User: How can a nanobody hold a site that mixes greasy side chains with backbone groups needing hydrogen-bond partners? The target is an antitoxin Xre/MbcA/ParS-like toxin-binding domain-containing protein from Bacteroidota.

Target: MIKLEQYYPGDEEWTAFSTLYRSMPQLAVLTELKNRFLDESLVYVIVGIVGDAALAWAERKIPALDHLRPVDCVGNTGLERRLKTMLMRMG

Starting nanobody: EVQLVESGGGLVQPGGSLRLSCAASGFTLDEGDTIGWVRRAPGKGEELVARVAIGYGFTYYADSVKGRFTISADISKNTAYLQMNSLRVEDTAVYYCARGLKKRPGIITADIWGQGTLVTVSS

The predicted pose of the binder on its target:
């Protein structure tokens, strides 16, 4: 089974992608998510793609993450790359 | 030949329902695929209506259709569906199914586009 993190295109590609969302409209959920994720670029992308449901989505077990929640990926480089790869496919 | 075969459009009265279908031909819909609908009304630009990222726990709906439209994908039938309820005159448009559908700030892109299906909501 090929895991999503094996498709991660690199930190430069993630940075370029996440920059597209840096100037997205401010939502109240943005502040709440900054407390849950160490990497603010993840927060901007999640809020930008998912919108108001971002907090609920971030706590949902997701099949493509082997039933981990997005918040469960925090603090593990491989799992964060898996989440980033998923978000780049979503966006 | 790779294509999306669309069906389900037509004329319906306000408050009515339609179900659009988008069948993949020449390729398989699978986990990680994004598929959805973009609509174009006369004299208006394109609007991303709904999009599903299969297996990623995520669907997108334009604010104008939230609560009324539901997108789904059935991998076993290689088909995506857009259930449109409580239709309004403002929903009148040509609806284009698209695979690889992404909306990034300022741009909508896709790998494969369907031929378009006219939906007319009129009394």
């Amino acid at each position: 089974m090929i895991k999503l993190e094996q498709y991660y295109p690199g930190d430069e590609e993630w940075t370029a992608f996440s920059t597209l969302y840096r100037s997205m409209p401010q939502l109240a959920v943005l502040t709440e998510l900054k407390n849950r994720f160490l990497d603010e670029s993840l927060v901007y992308v999640i809020v930008g793609i998912v919108g108001d449901a971002a907090l609920a989505w971030a706590e949902r077990k997701i099949p493509a993450l082997d039933h981990l929640r997005p918040v469960d990926c925090v603090g593990n480089t491989g799992l964060e790359r898996r989440l980033k790869t998923m978000l780049m496919r979503m966006g | 030949e790779v294509q999306l075969v669309e069906s389900g459009g037509g004329l319906v009265q306000p408050g009515g329902s339609l179900r659009l279908s988008c069948a993949a031909s020449g390729f398989t819909l699978d986990e990680g695929d994004t598929i959805g609908w973009v609509r174009r009304a006369p004299g208006k630009g394109e609007e991303l209506v709904a999009r599903v990222a299969i297996g990623y726990g995520f669907t997108y709906y334009a604010d104008s259709v939230k609560g009324r439209f539901t997108i789904s994908a059935d991998i076993s039938k290689n088909t995506a569906y857009l259930q449109m309820n409580s239709l309004r005159v403002e929903d009148t448009a040509v609806y284009y199914c698209a695979r690889g559908l992404k909306k990034r700030p300022g741009i909508i892109t896709a790998d494969i586009w369907g031929q378009g299906t006219l939906v007319t909501v009129s009394s």

Model: All structures and outcomes here are computed predictions, not measurements. Numbering runs sequentially along each chain, without an antibody scheme. Initially, the binder's CDR2 loop meets target Trp57, Ala64, Met86 and Met90, while CDR3 reaches target Leu20, Tyr21 and Gly91. Each mutant is compared with the template, the best design so far.

User: Does Arg51Tyr+Pro105Trp make this a weaker binder?

Model: Not weaker, just about equivalent in prediction, so the template stays. Binder Arg51 hydrogen-bonds to the backbone of target Met90, and Pro105 rests against target Leu20 and Tyr21. The replacements cannot be placed reliably, leaving the tie unexplained.

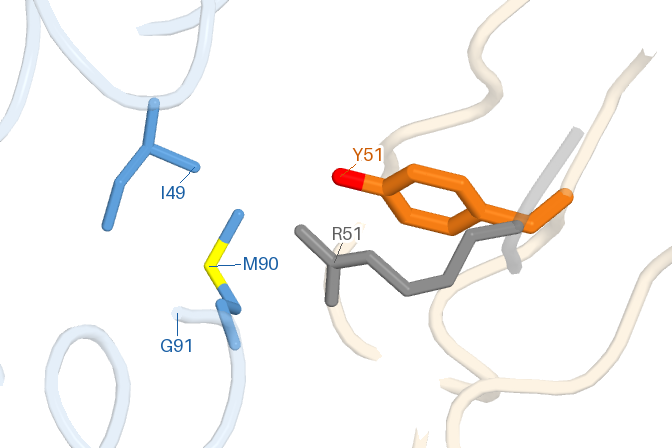
Arg51Tyr, with the old side chain gray, the new one orange, and target Ile49, Met90 and Gly91 blue. Throughout, dashed lines are the polar contacts of just the one model drawn; the discussion ignores those that don't recur across predictions.

User: Could Lys102Thr+Pro105Ile weaken the interaction?

Model: Yes, it is predicted to. Binder Lys102 lies against target Gly91, and Pro105 may stiffen CDR3. Losing either reach or rigidity could hurt, but the mutant's geometry is uncertain.

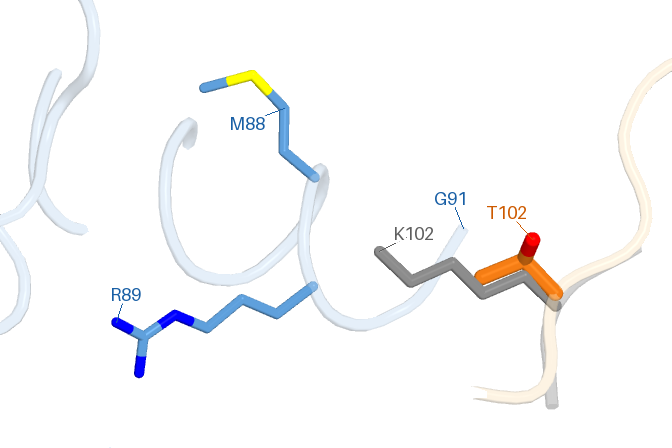
Lys102Thr beside target Met88, Arg89 and Gly91.

User: Would Lys102Gln+Pro105Ile strengthen the grip?

Model: No, the modelled grip weakens, again without a dependable structure. Glutamine is longer than threonine, yet does not rescue the pair. Both mutants lose a positive charge and the proline, so neither loss can be singled out.

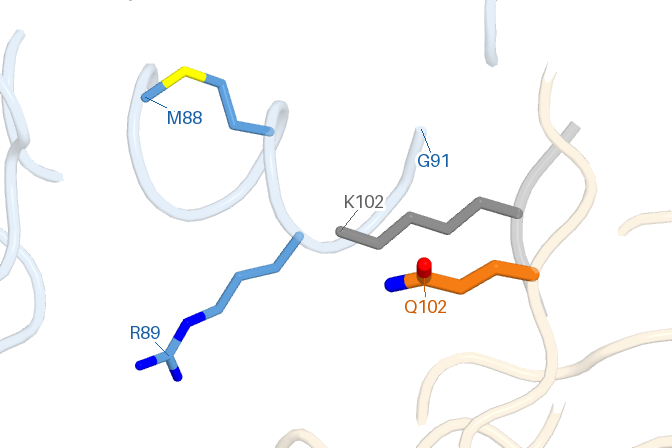
Lys102Gln beside target Met88, Arg89 and Gly91.

User: I wonder whether Gly55Val+Lys103Phe makes a weaker binder.

Model: Not weaker; predicted stronger, in fact, and it becomes the template. Binder Val55 keeps glycine's backbone hydrogen bond with target Ala64. Phe103, like the lysine, only grazes target Tyr21 and Gly91, while binder Arg104 gains packing against Gly91. Valine may steady CDR2, or phenylalanine may suit the nonpolar surroundings; their contributions are not separated.

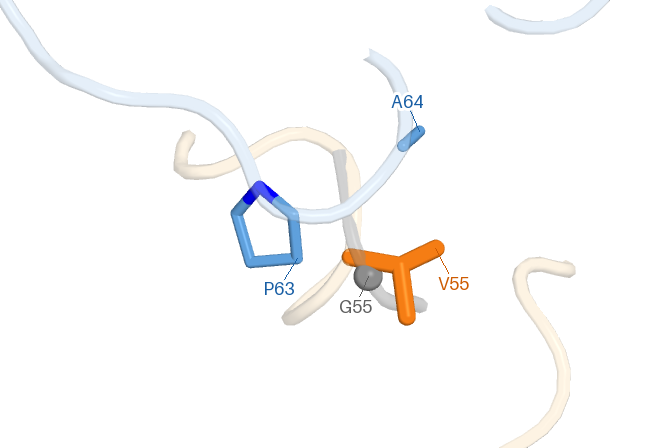
Gly55Val beside target Pro63 and Ala64.

User: Could Tyr56Asp weaken the interaction?

Model: Yes, predicted binding falls sharply. Binder Tyr56 nestles against target Ala64, Met86 and Met90, and its backbone hydrogen-bonds to target Trp57. Aspartate's placement is unclear, but a short, charged side chain probably cannot replace a ring in this greasy patch.

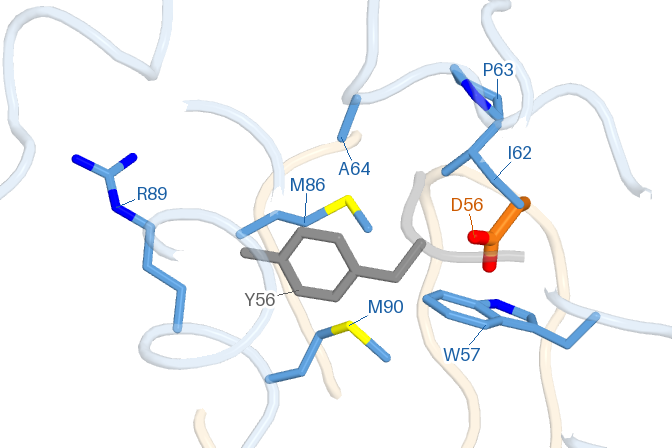
Tyr56Asp overlaid on the template's pose, with target Trp57, Ala64, Met86 and Met90.

User: Would Val55Leu+Tyr56Leu+Gly57Asp strengthen the grip?

Model: No, it is expected to loosen it. In the template, these positions make backbone hydrogen bonds to target Ala64, Trp57 and Arg60, respectively. No trustworthy arrangement emerges for the mutant; losing the ring or glycine's flexibility could disturb those bonds.

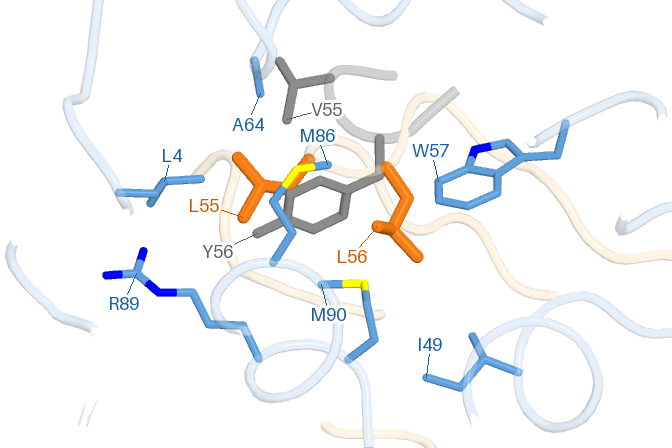
Tyr56Leu and Val55Leu near target Trp57, Ala64, Met86 and Met90.

User: Is Val55Gly+Gly57Ala+Phe58Leu a weaker binder?

Model: Yes, much weaker in prediction. The edits alter two backbone-bonding positions and remove binder Phe58's ring from target Met90. Alanine might crowd the turn, but without a settled structure the cause remains open.

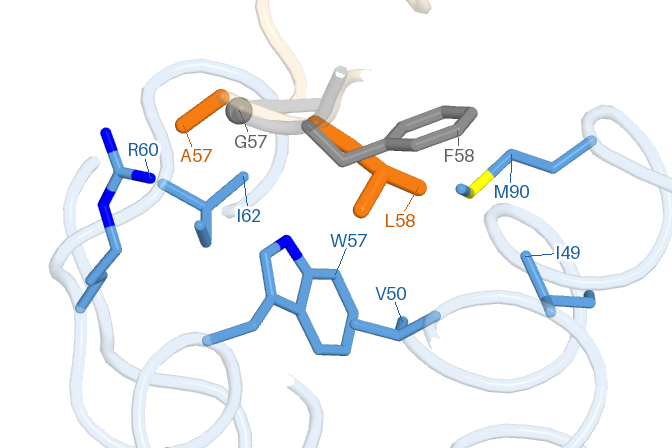
Phe58Leu and Gly57Ala near target Val50, Trp57, Arg60 and Met90.

User: Could Tyr56Phe+Phe103Tyr weaken the interaction?

Model: Unlikely; predicted binding stays similar, and the template is unchanged. Binder Phe56 retains tyrosine's packing and backbone bond and also touches target Leu4 and Arg89, suggesting that the ring matters more than the hydroxyl. Tyr103 makes no lasting contact, where phenylalanine makes only glancing ones.

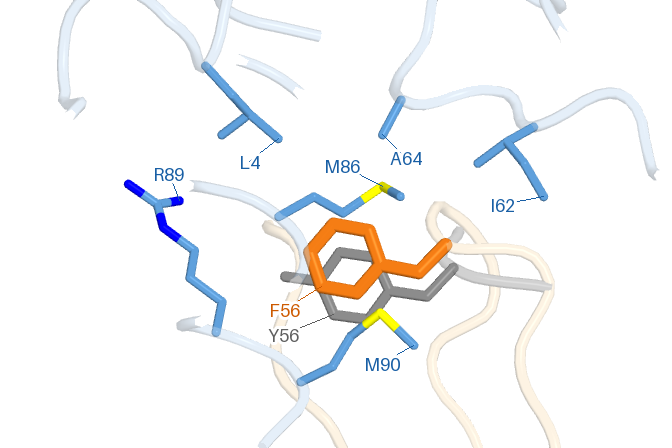
Tyr56Phe among target Leu4, Ala64, Met86, Arg89 and Met90.

User: Would Ala53Gly strengthen the grip?

Model: Yes, it strengthens computed binding and joins the template. Neither residue touches the target steadily, but binder Val55 now packs against target Ala64. Glycine's backbone freedom may let CDR2 settle more snugly.

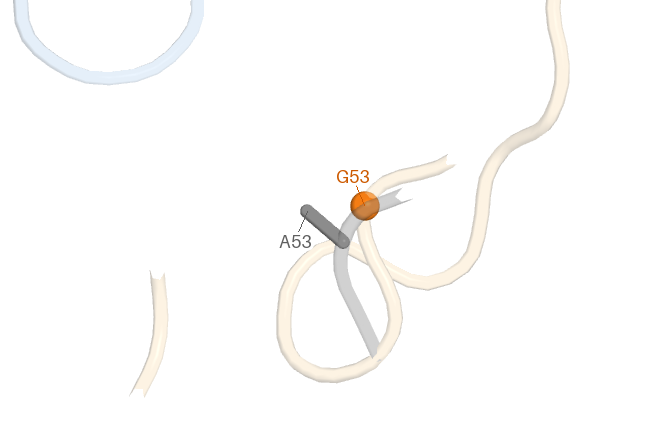
Ala53Gly, with no target residue close enough to draw.

User: Can you tell me whether Phe103Glu makes a weaker binder?

Model: Yes, a far weaker one is predicted. In this template, binder Phe103 hydrogen-bonds through its backbone to target Tyr21. Glutamate has the same backbone, so its side chain is the likely problem. Its position is unresolved, but a negative charge near target Ile49 could be costly.

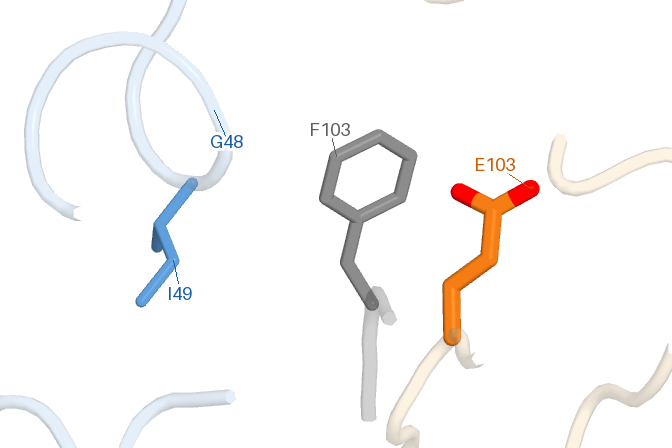
Phe103Glu overlaid on the template's pose, with target Gly48 and Ile49.

User: Could Phe58Leu+Ile107Pro weaken the interaction?

Model: Yes, it is expected to weaken it greatly. Binder Phe58 leans on target Met90, whereas Ile107 has no persistent partner. The mutant has no convincing bound arrangement; leucine may pack poorly in this template, or proline may reshape CDR3.

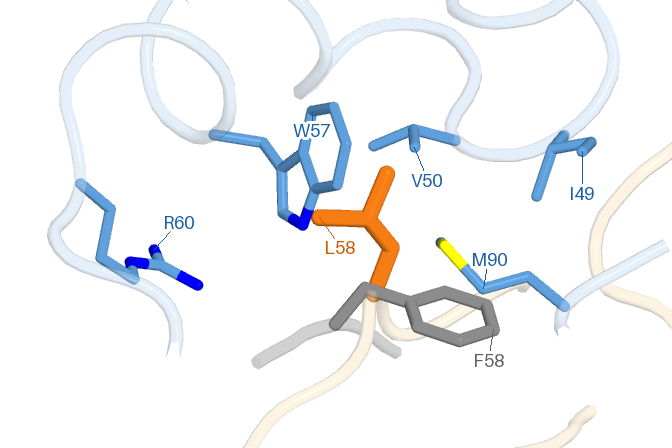
Phe58Leu overlaid on the template's pose, with target Val50, Trp57 and Met90.

User: Would Gly32Asp strengthen the grip?

Model: No, predicted binding stays roughly where it is, and the edit is not kept. This CDR1 position makes no steady target contact with either residue, which may explain its tolerance.

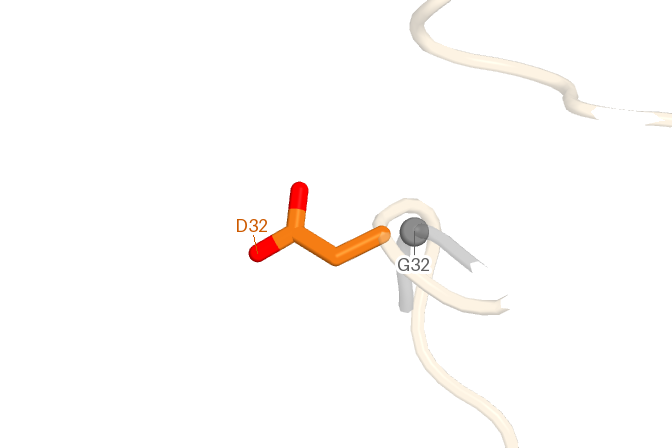
Gly32Asp, with no target residue close enough to draw.

User: Does Ile54Trp+Tyr56Phe+Lys102Thr make a weaker binder?

Model: Yes, far weaker by prediction. Binder Ile54 only brushes target Pro63, and Lys102 meets target Gly91; the new contacts are unknown. Since Phe56 is tolerated in another mutant, suspicion falls on the bulky tryptophan or the lost lysine.

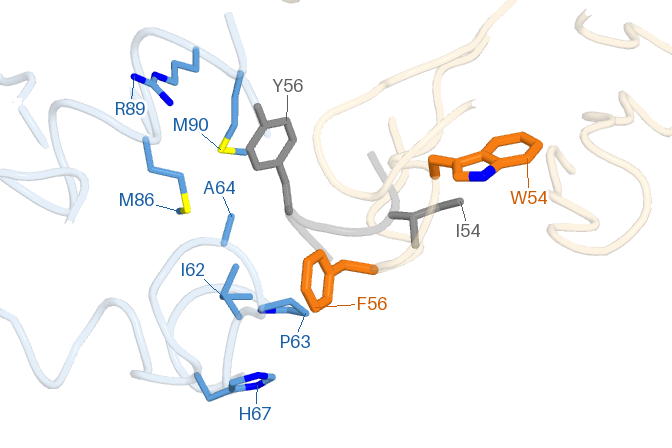
Tyr56Phe and Ile54Trp overlaid on the template's pose, with target Pro63, Ala64, His67 and Met86.

User: Could Tyr56Phe+Phe103Leu weaken the interaction?

Model: Yes, modelled binding weakens. Binder Phe56 preserves tyrosine's contacts, but Leu103 loses the backbone bond to target Tyr21 and merely skims Tyr21 and Gly91. That points toward position 103 without isolating it.

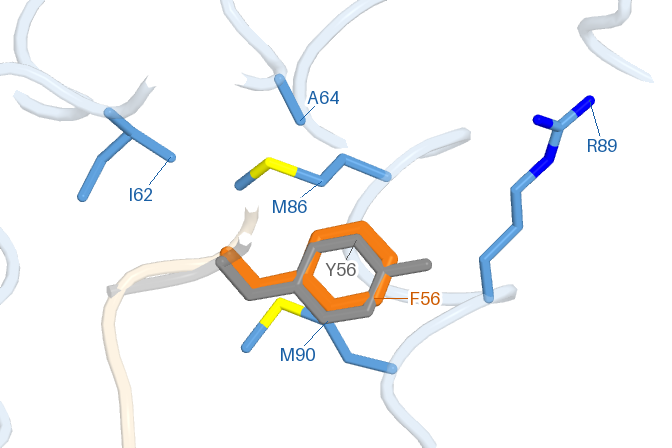
Tyr56Phe among target Ala64, Met86 and Met90.

User: Would Arg51Phe+Phe58Leu+Ile107Pro strengthen the grip?

Model: Yes, predicted binding strengthens, and this becomes the template. Binder Phe51 gives up arginine's bond to target Met90 and, like Pro107, has no steady contact. Position 58 shifts from Met90 to target Val50 and Trp57. Binder Phe103 now packs against Met90 and bonds with it backbone to backbone, releasing target Tyr21. Target Asp52 loses both a salt bridge with binder Lys66 and an unfavorable approach by binder Asp63.

The other two edits fare very badly on the same template without Arg51Phe, so it makes the difference in this combination. Removing arginine may free Met90 for CDR3.

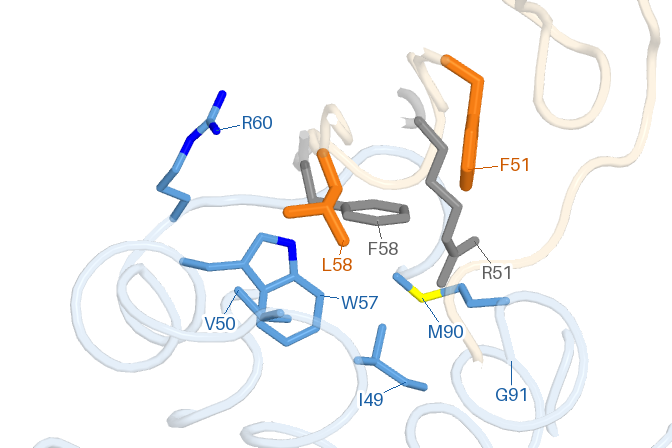
Phe58Leu and Arg51Phe near target Val50, Trp57, Met90 and Gly91.

User: Is Val55Tyr+Tyr56Lys a weaker binder?

Model: Yes, the predicted loss is large. Binder Val55 and Tyr56 both engage target Ala64, and their replacements cannot be located with confidence. Lysine probably suits the neighboring methionines poorly, and tyrosine at 55 may add crowding.

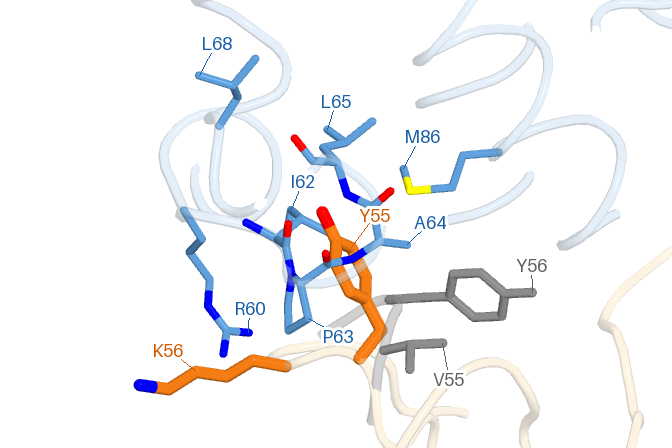
Tyr56Lys and Val55Tyr overlaid on the template's pose, with target Pro63, Ala64 and Met86.

User: Could Tyr56Arg+Leu58Ile+Phe103Leu weaken the interaction?

Model: Yes, severely, according to the prediction. All three binder positions supply nonpolar packing, including Phe103 against target Ile49 and Met90. The new geometry is doubtful, so added charge, altered branching and lost rings are all possible causes.

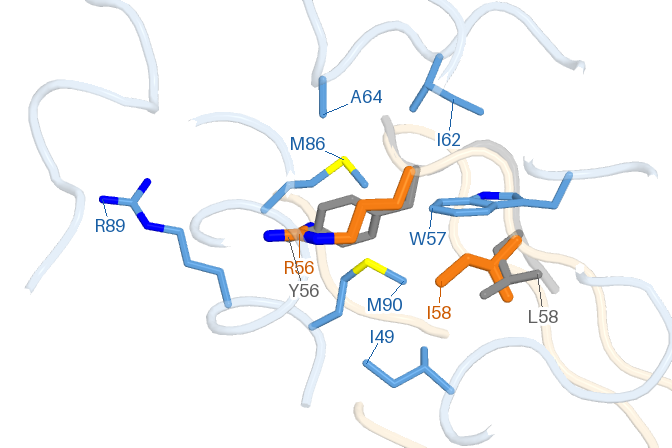
Tyr56Arg and Leu58Ile near target Ile49, Trp57, Met86 and Met90.

User: Which design is best overall, and what does this target want?

Model: The best carries Arg51Phe+Ala53Gly+Gly55Val+Phe58Leu+Lys103Phe+Ile107Pro and is predicted to bind far better than the start.

Final nanobody: EVQLVESGGGLVQPGGSLRLSCAASGFTLDEGDTIGWVRRAPGKGEELVAFVGIVYGLTYYADSVKGRFTISADISKNTAYLQMNSLRVEDTAVYYCARGLKFRPGPITADIWGQGTLVTVSS

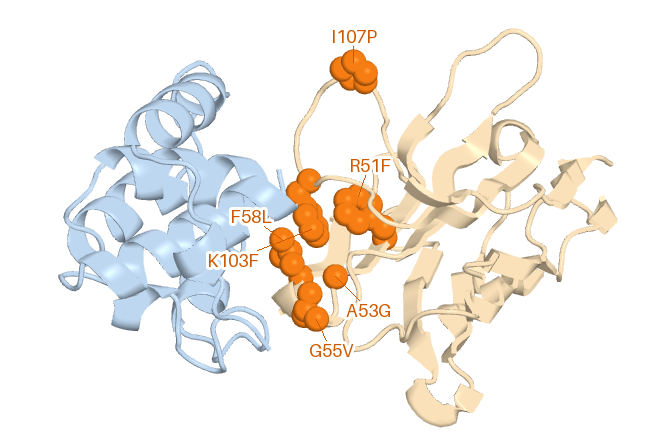
The final complex, with the target pale blue, the binder pale orange and side chains that differ from the start as orange spheres.

The predictions favor nonpolar packing framed by backbone hydrogen bonds. In CDR2, that means tyrosine or phenylalanine at 56 against target Ala64, Met86 and Met90, flanked by Val55 and Gly57 bonding to target Ala64 and Arg60, with glycine at 53. Binder Leu58 suits target Val50 and Trp57, but is favored only alongside Phe51 and Pro107.

In CDR3, they favor Phe103 against target Ile49 and Met90, with binder Lys102 and Arg104 bonding to the backbone of target Arg89 and Gly91. They disfavor charge at 56 and glutamate at 103. Less certainly, because those edits come in combinations, they disfavor leucine at 56 or 103, tryptophan at 54, and replacing Gly57 or Lys102.